# Designing a minibinder against ribosomal protein uL23

An arginine sat on a strand of the target, near a pair of lysines and a helical surface bearing a methionine and a glutamate. This was the binding site on the large ribosomal subunit protein uL23 from Candidatus Moranbacteria, or possibly one domain of that protein.

Target sequence: MASENNLIAYKTIVEPWITEAATEMAALNKYVFKVFNEADKNQIKRAVEELYKVKAISVRTINVPGKKRARGKIVGRKAGYKKAIVTLKEGDSIDIFGNK

Starting sequence of the 83-residue minibinder: SEAERALEELKRFLARLKSLGRPLSKEEKRELYSYAERAMRAFGIDIPIYDENADTEDAIAAAEDVIGLAEIRERRRRARENQ

Computed backbone of the complex, before any changes:
Amino acid sequence: MASENNLIAYKTIVEPWITEAATEMAALNKYVFKVFNEADKNQIKRAVEELYKVKAISVRTINVPGKKRARGKIVGRKAGYKKAIVTLKEGDSIDIFGNK
Amino acid sequence: SEAERALEELKRFLARLKSLGRPLSKEEKRELYSYAERAMRAFGIDIPIYDENADTEDAIAAAEDVIGLAEIRERRRRARENQ
Repeated sequence: MASENNLIAYKTIVEPWITEAATEMAALNKYVFKVFNEADKNQIKRAVEELYKVKAISVRTINVPGKKRARGKIVGRKAGYKKAIVTLKEGDSIDIFGNK
Repeated sequence: SEAERALEELKRFLARLKSLGRPLSKEEKRELYSYAERAMRAFGIDIPIYDENADTEDAIAAAEDVIGLAEIRERRRRARENQ
């Protein structure tokens, strides 16, 4: 059933990273996503391939450390996030932005 | 221009690192990211590149991504200046 494939994507990918630079990376056949901290390169590769029906040839991850903003009585958190840059097989593309 | 110089410096430094034929040290990777960040600032590029734990292959790929984006933006800028 197709619904099982979407579960991996929902547990792995938070959202596409949407900036002008990220859209320009599509010319390099690369796509940027915000992913959960526990996601590894293999999980991210599978999630993107299943969600968008493409073949990914490589994945790079960037661990962005969280910022502690504990002022007053609020306890700081160690919440960082992870970004992924996914390179697709030649001929494959993702229309993440819905642009024409 | 300052943006063109930042890009040239990044390209030259990356080429030198690649010519070494060996894995980059932590300090060499940090310096490469520094060159890449200066080029990103000069061209207004906002993508995530820094990861202190990246291996040599990933650090080089990050710098190459910055070069590619900077060249796209430089081509656009020069086209506007020639109008």

Every structure and binding effect described here was computed, not measured.

The arginine was target R60. In the starting model, binder helix 3 ran past it and the target's K41 and K30, then on to the target's helical residues E24, M25 and L28. The binder's preceding loop lay against target I62, N63 and K83. Each mutant was compared with the parent sequence, meaning the best design up to that point.

## Charged contacts of helix 3 and the loop

The D65Q mutant was predicted to bind far more weakly than the parent sequence. Binder D65, in helix 3, had rested against target M25 and formed salt bridges with target K30 and R60. With glutamine, no reliable binding pose emerged. An amide can hydrogen bond but carries no charge, which probably made it a poor partner for these basic residues.

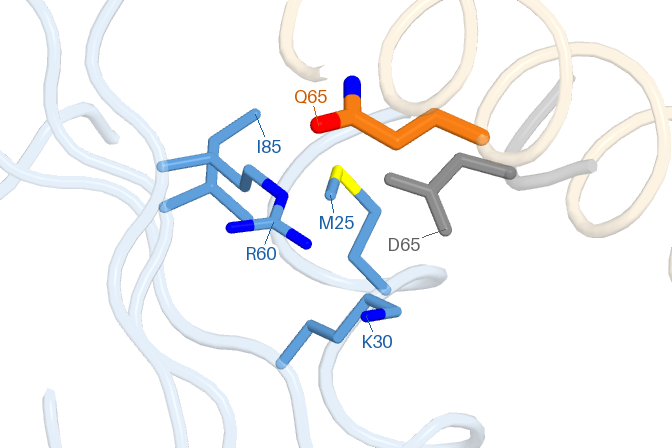
D65Q near target M25, K30, R60 and I85, with the old side chain in gray, the new one in orange and target residues in blue. Here and below, any dashes link polar atoms that lie close in one sampled model; the discussion ignores those that don't recur across predictions.

Versus the parent sequence, D51V/R73N was probably the weaker binder. Binder D51, in the loop, had touched target I62 and hydrogen bonded to target N63, while binder R73, in helix 3, had paired with target E24. Valine's side chain cannot hydrogen bond and asparagine is uncharged, so either could have hurt. The mutant could not be placed on the target with confidence.

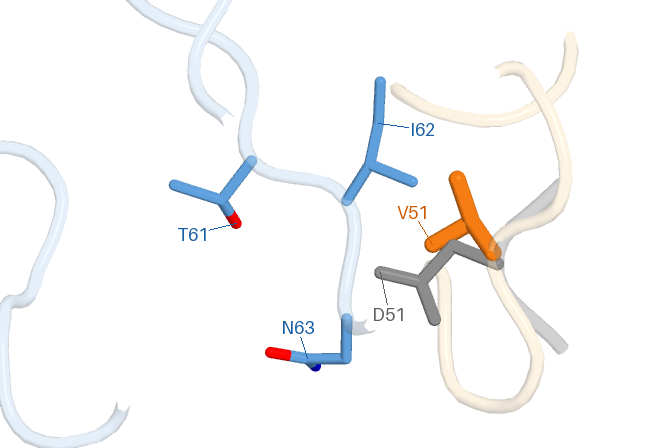
D51V beside target T61, I62 and N63.

D58E/A61K was modelled as a worse binder than the parent sequence. Both original helix 3 residues had leaned on target R60, and binder D58 had also formed a salt bridge with target K41. The mutant's pose was uncertain. A lysine beside an arginine may have been repelled, though the longer acid could also have contributed.

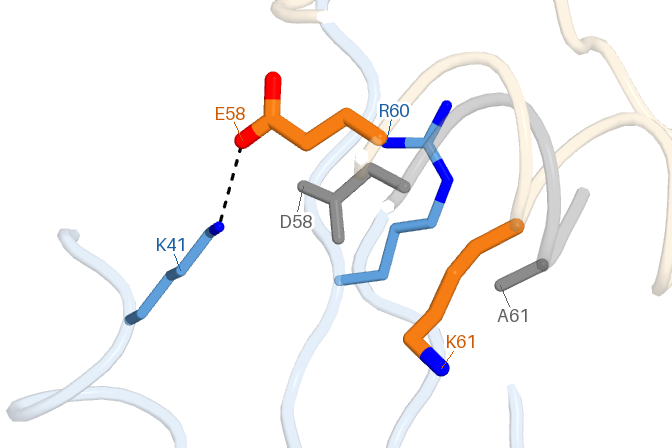
D58E and A61K with target K41 and R60.

Predicted affinity was roughly maintained after D65E. Glutamate kept the salt bridges to target K30 and R60 and the contact with M25, and also reached target I85, while binder A61 slipped off R60. Set beside the glutamine result, this suggested that charge mattered more than length here. The parent sequence kept its aspartate.

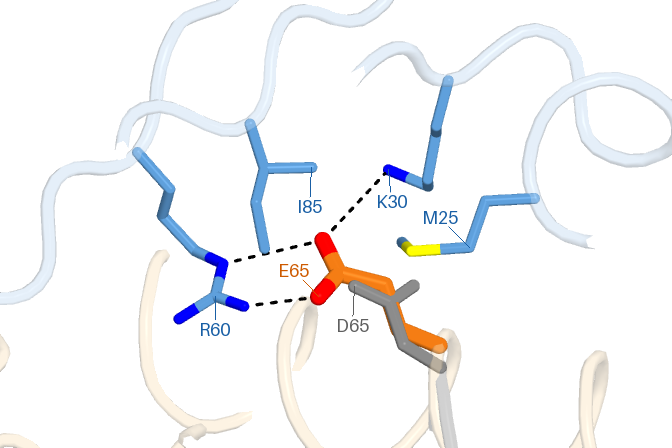
D65E among target M25, K30, R60 and I85.

The computed effect of R76K was about neutral, and it was not adopted. Binder R76, far along helix 3, had both lain against target E24 and formed a salt bridge with it. Lysine kept only the salt bridge, which was apparently enough.

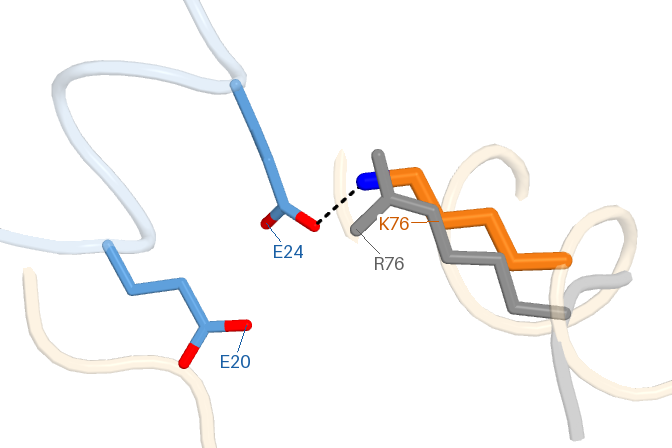
R76K near target E20 and E24.

## Around target K83 and R60

The P48D mutant outperformed the parent sequence in predicted binding. Proline in the binder's loop had simply rested on target K83. Aspartate kept that contact and added a salt bridge to it, a hydrogen bond to target Y81 and contact with target V64. Giving the lysine a charged partner seemingly outweighed binder I47 losing touch with target M25. This mutant became the parent sequence.

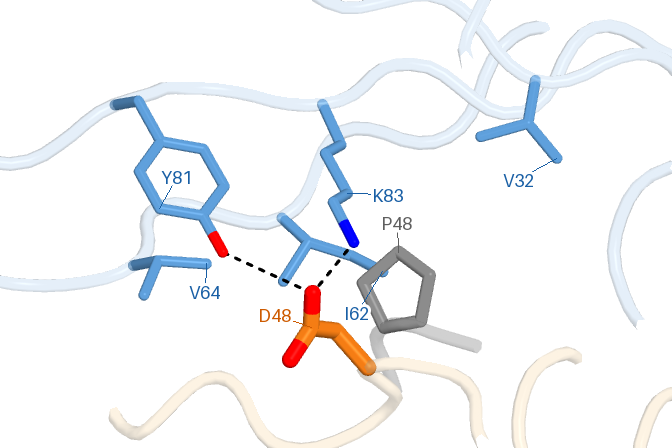
P48D with target V32, I62, V64, Y81 and K83.

Against this new parent, D65S was probably a much weaker binder. No dependable pose was found. Serine is short and neutral, so it could not reproduce the aspartate's salt bridges with target K30 and R60, the likely reason for the drop.

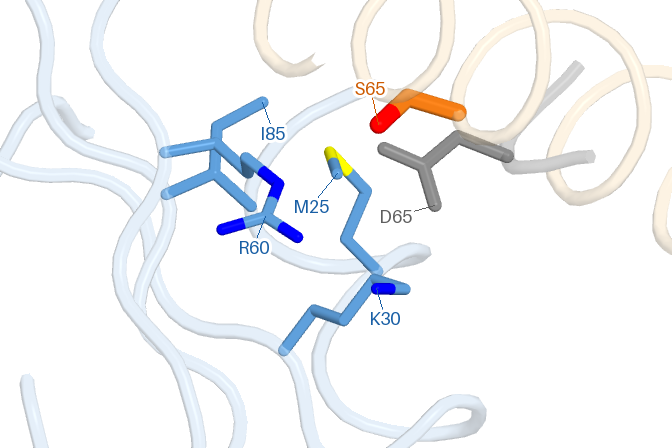
D65S among target M25, K30, R60 and I85.

A61G was a better binder than the parent sequence in the predictions, and it was carried forward. The alanine had pressed against target R60. With glycine, the binder's backbone hydrogen bonded to that arginine, although binder D58 lost its contact there. Glycine usually costs a helix some stability, but removing the methyl group may have let the arginine reach the main chain.

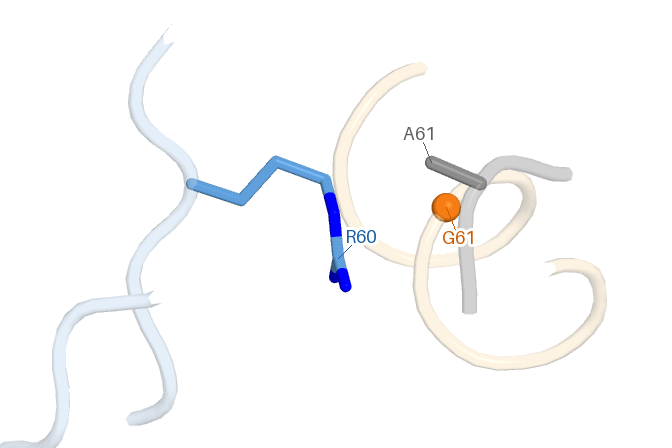
A61G beside target R60.

## The loop over target I62

Predicted affinity increased with A39L/Y50P, and both mutations joined the parent sequence. Binder position 39, in helix 2, made no lasting target contact as either residue. In the loop, tyrosine had only grazed target I62 and N63, whereas proline settled against I62, a plausible fit for its compact, nonpolar ring.

Binder D58 regained contact with target R60, while binder I47 left target A21 and binder D51 gave up its hydrogen bonds to target N63. This mutant alone could not show which mutation was responsible for the gain.

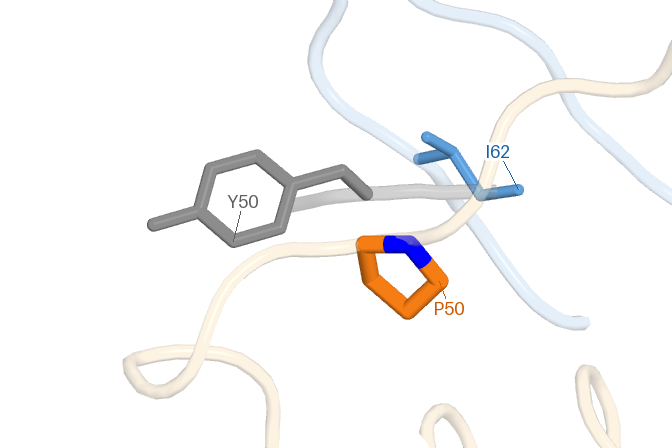
Y50P against target I62.

The computed effect of P50F/R76L was a large reduction in binding. Phenylalanine hardly reached target I62, and leucine lost the arginine's hold on target E24. Binder I47 and I49 picked up contacts with target A21 and I85, and the backbone of binder D48 bonded to target K83. However, the parent's salt bridges from binder D48 to target K83 and from binder D55 to target K41 disappeared, as did the hydrogen bond from binder G61 to target R60. The damage could have come from either mutation or both.

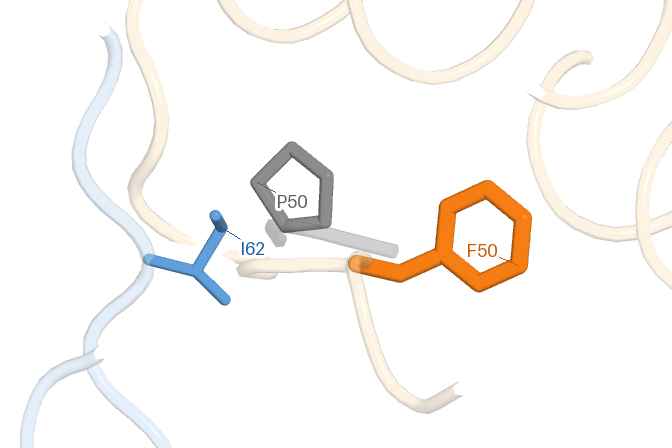
P50F next to target I62.

The M40Q/P50Y mutant underperformed the parent sequence in predicted binding. Binder position 40, in helix 2, had no stable target contact before or after. The restored tyrosine only brushed target I62, and the loop made the same new contacts as with phenylalanine. Binder D48 and D55 again lost their salt bridges, and D48 also left target V64. The recurring pattern suggested that an aromatic residue at 50 rearranged the loop, though M40Q could have played a part.

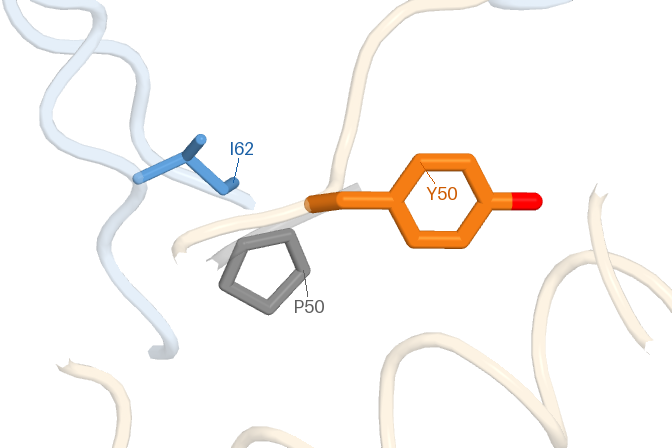
P50Y next to target I62.

## The target-facing side of helix 3

Versus the parent sequence, L69F was probably a far weaker binder. Binder L69 had nestled against target E24 and M25. Phenylalanine kept those contacts and extended to target A21, while binder R73 no longer lay against E24. The rigid ring may have crowded this spot, but the contacts did not fully explain so large a loss.

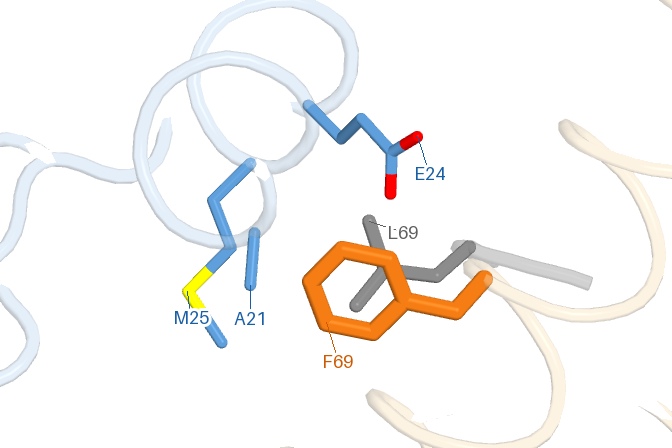
L69F against target A21, E24 and M25.

G61Y/R76N was modelled as a much worse binder than the parent sequence. Tyrosine leaned on target R60 in place of the glycine's backbone hydrogen bond, and asparagine made no lasting contact where arginine had paired with target E24. Each mutation removed a polar interaction, so neither could be blamed alone.

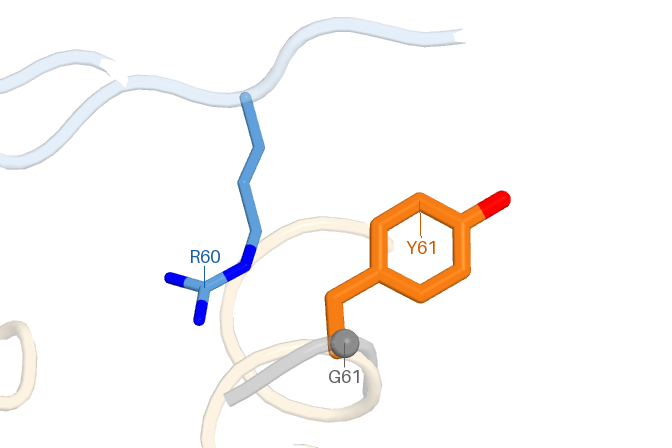
G61Y beside target R60.

Predicted affinity fell sharply with D58W, and the model gave no trustworthy pose. Binder D58 had paired with target K41 while lying against target R60. Tryptophan removed the negative charge and added considerable bulk, both plausibly unwelcome between basic side chains.

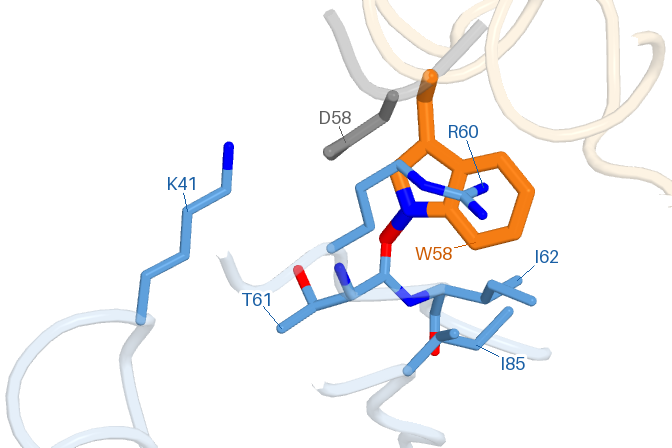
D58W among target K41, R60, T61, I62 and I85.

The computed effect of D65N was a reduction in binding. Asparagine, nearly the same shape as aspartate, stayed against target M25 but offered only a hydrogen bond to target K30 in place of the salt bridges. Binder G61 also lost its bond to target R60. New hydrogen bonds from the backbone of binder E57 to R60, and from binder D58 to target T61, apparently did not make up for the missing charge.

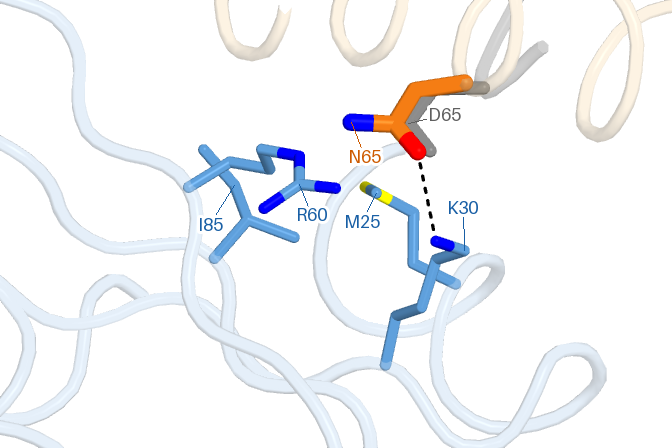
D65N among target M25, K30, R60 and I85.

## Across the target's strands and helix

The A62S mutant about matched the parent sequence in predicted binding and was not kept. This helix 3 alanine had scarcely touched target R60, whereas serine hydrogen bonded to it. The cost of taking a hydroxyl out of water may have offset the new bond.

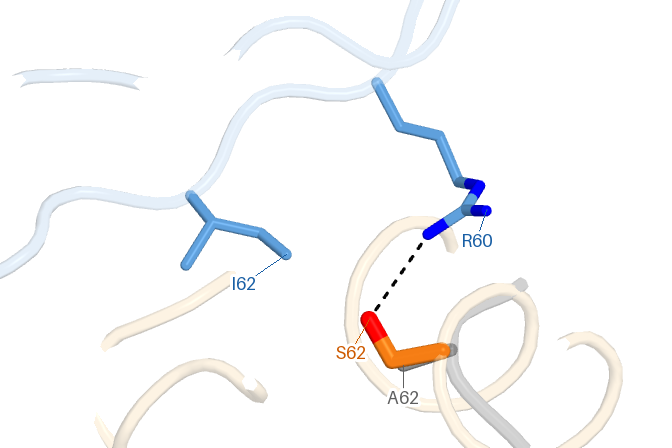
A62S near target R60 and I62.

Versus the parent sequence, P50V was probably the weaker binder. Valine only skimmed target I62 and N63. Binder I47 returned to target A21 and binder D51 to target N63, but binder D55 lost its salt bridge with target K41. As a single mutation, this showed that the model preferred proline even to another small nonpolar residue, perhaps because its ring constrained the loop.

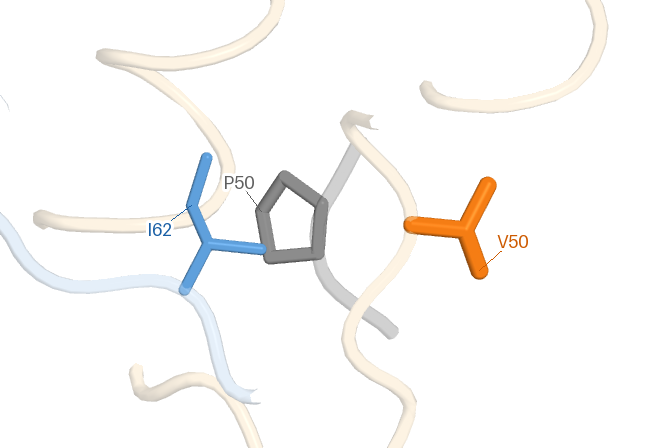
P50V next to target I62.

D65L/L69E was a far worse binder than the parent sequence in the predictions, with no convincing pose. It put a nonpolar side chain by target K30 and R60, and an acid by target E24 and M25. Both looked mismatched, though their effects could not be separated.

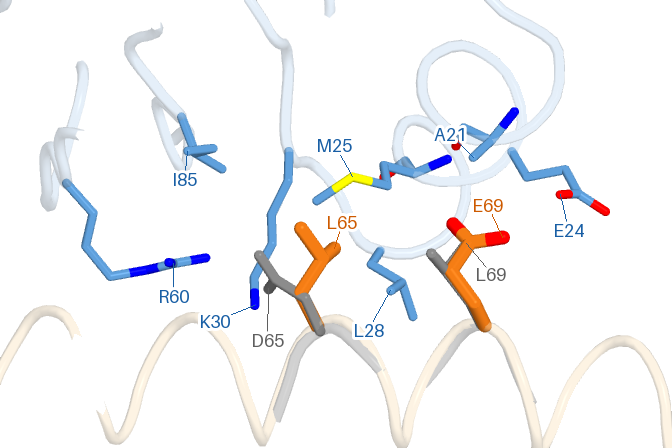
D65L/L69E laid onto the earlier design's pose, with target A21, E24, M25, L28, K30, R60 and I85.

Predicted affinity decreased with D58H. Histidine stayed against target R60 and added contact with target T61, including a hydrogen bond to its backbone, but the salt bridge to target K41 became a hydrogen bond. Binder E57 replaced binder D55 in pairing with that lysine. As with tryptophan, losing the negative charge was a likely cause.

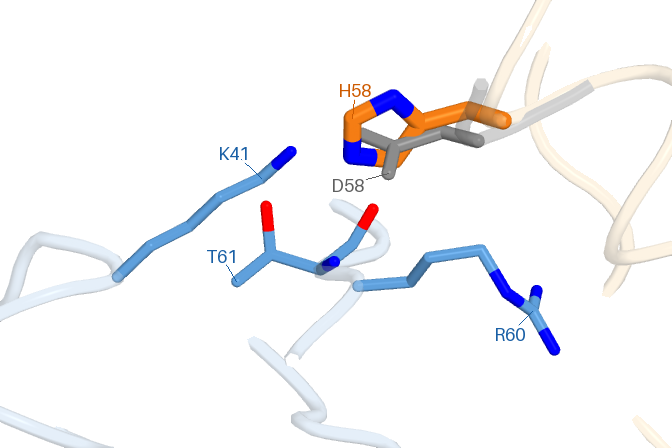
D58H with target K41, R60 and T61.

## The whole interface

The best design carried A39L/P48D/Y50P/A61G. It was predicted to bind far better than the starting design, and its interface was modelled with confidence.

Final sequence: SEAERALEELKRFLARLKSLGRPLSKEEKRELYSYAERLMRAFGIDIDIPDENADTEDAIGAAEDVIGLAEIRERRRRARENQ

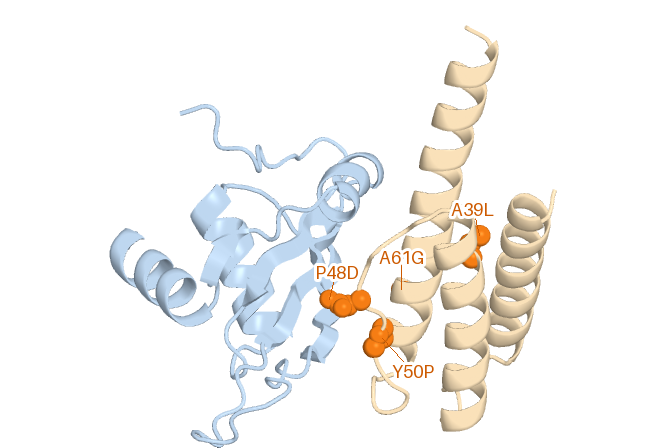
The final complex, with the target in pale blue, the binder in pale orange and side chains that differ from the start as orange spheres.

The predictions favored acidic binder residues facing the target's basic ones. Binder position 65 needed aspartate or glutamate for target K30 and R60, and every neutral replacement fared worse. Aspartate was also favored at 48, facing target K83, and at 58, where it shared target K41 with binder D55. Glycine at binder position 61 left the backbone open to target R60, and proline at 50 suited target I62.

Farther along helix 3, the models favored leucine at 69 against target E24 and M25, with binder I72 resting on target L28. Binder R73 and R76 supplied positive charge for E24, and lysine served about as well at 76. The predictions argued against neutralizing these charged positions and against aromatic side chains at 50, 58, 61 and 69, though the evidence at 61, 73 and 76 came from double mutants.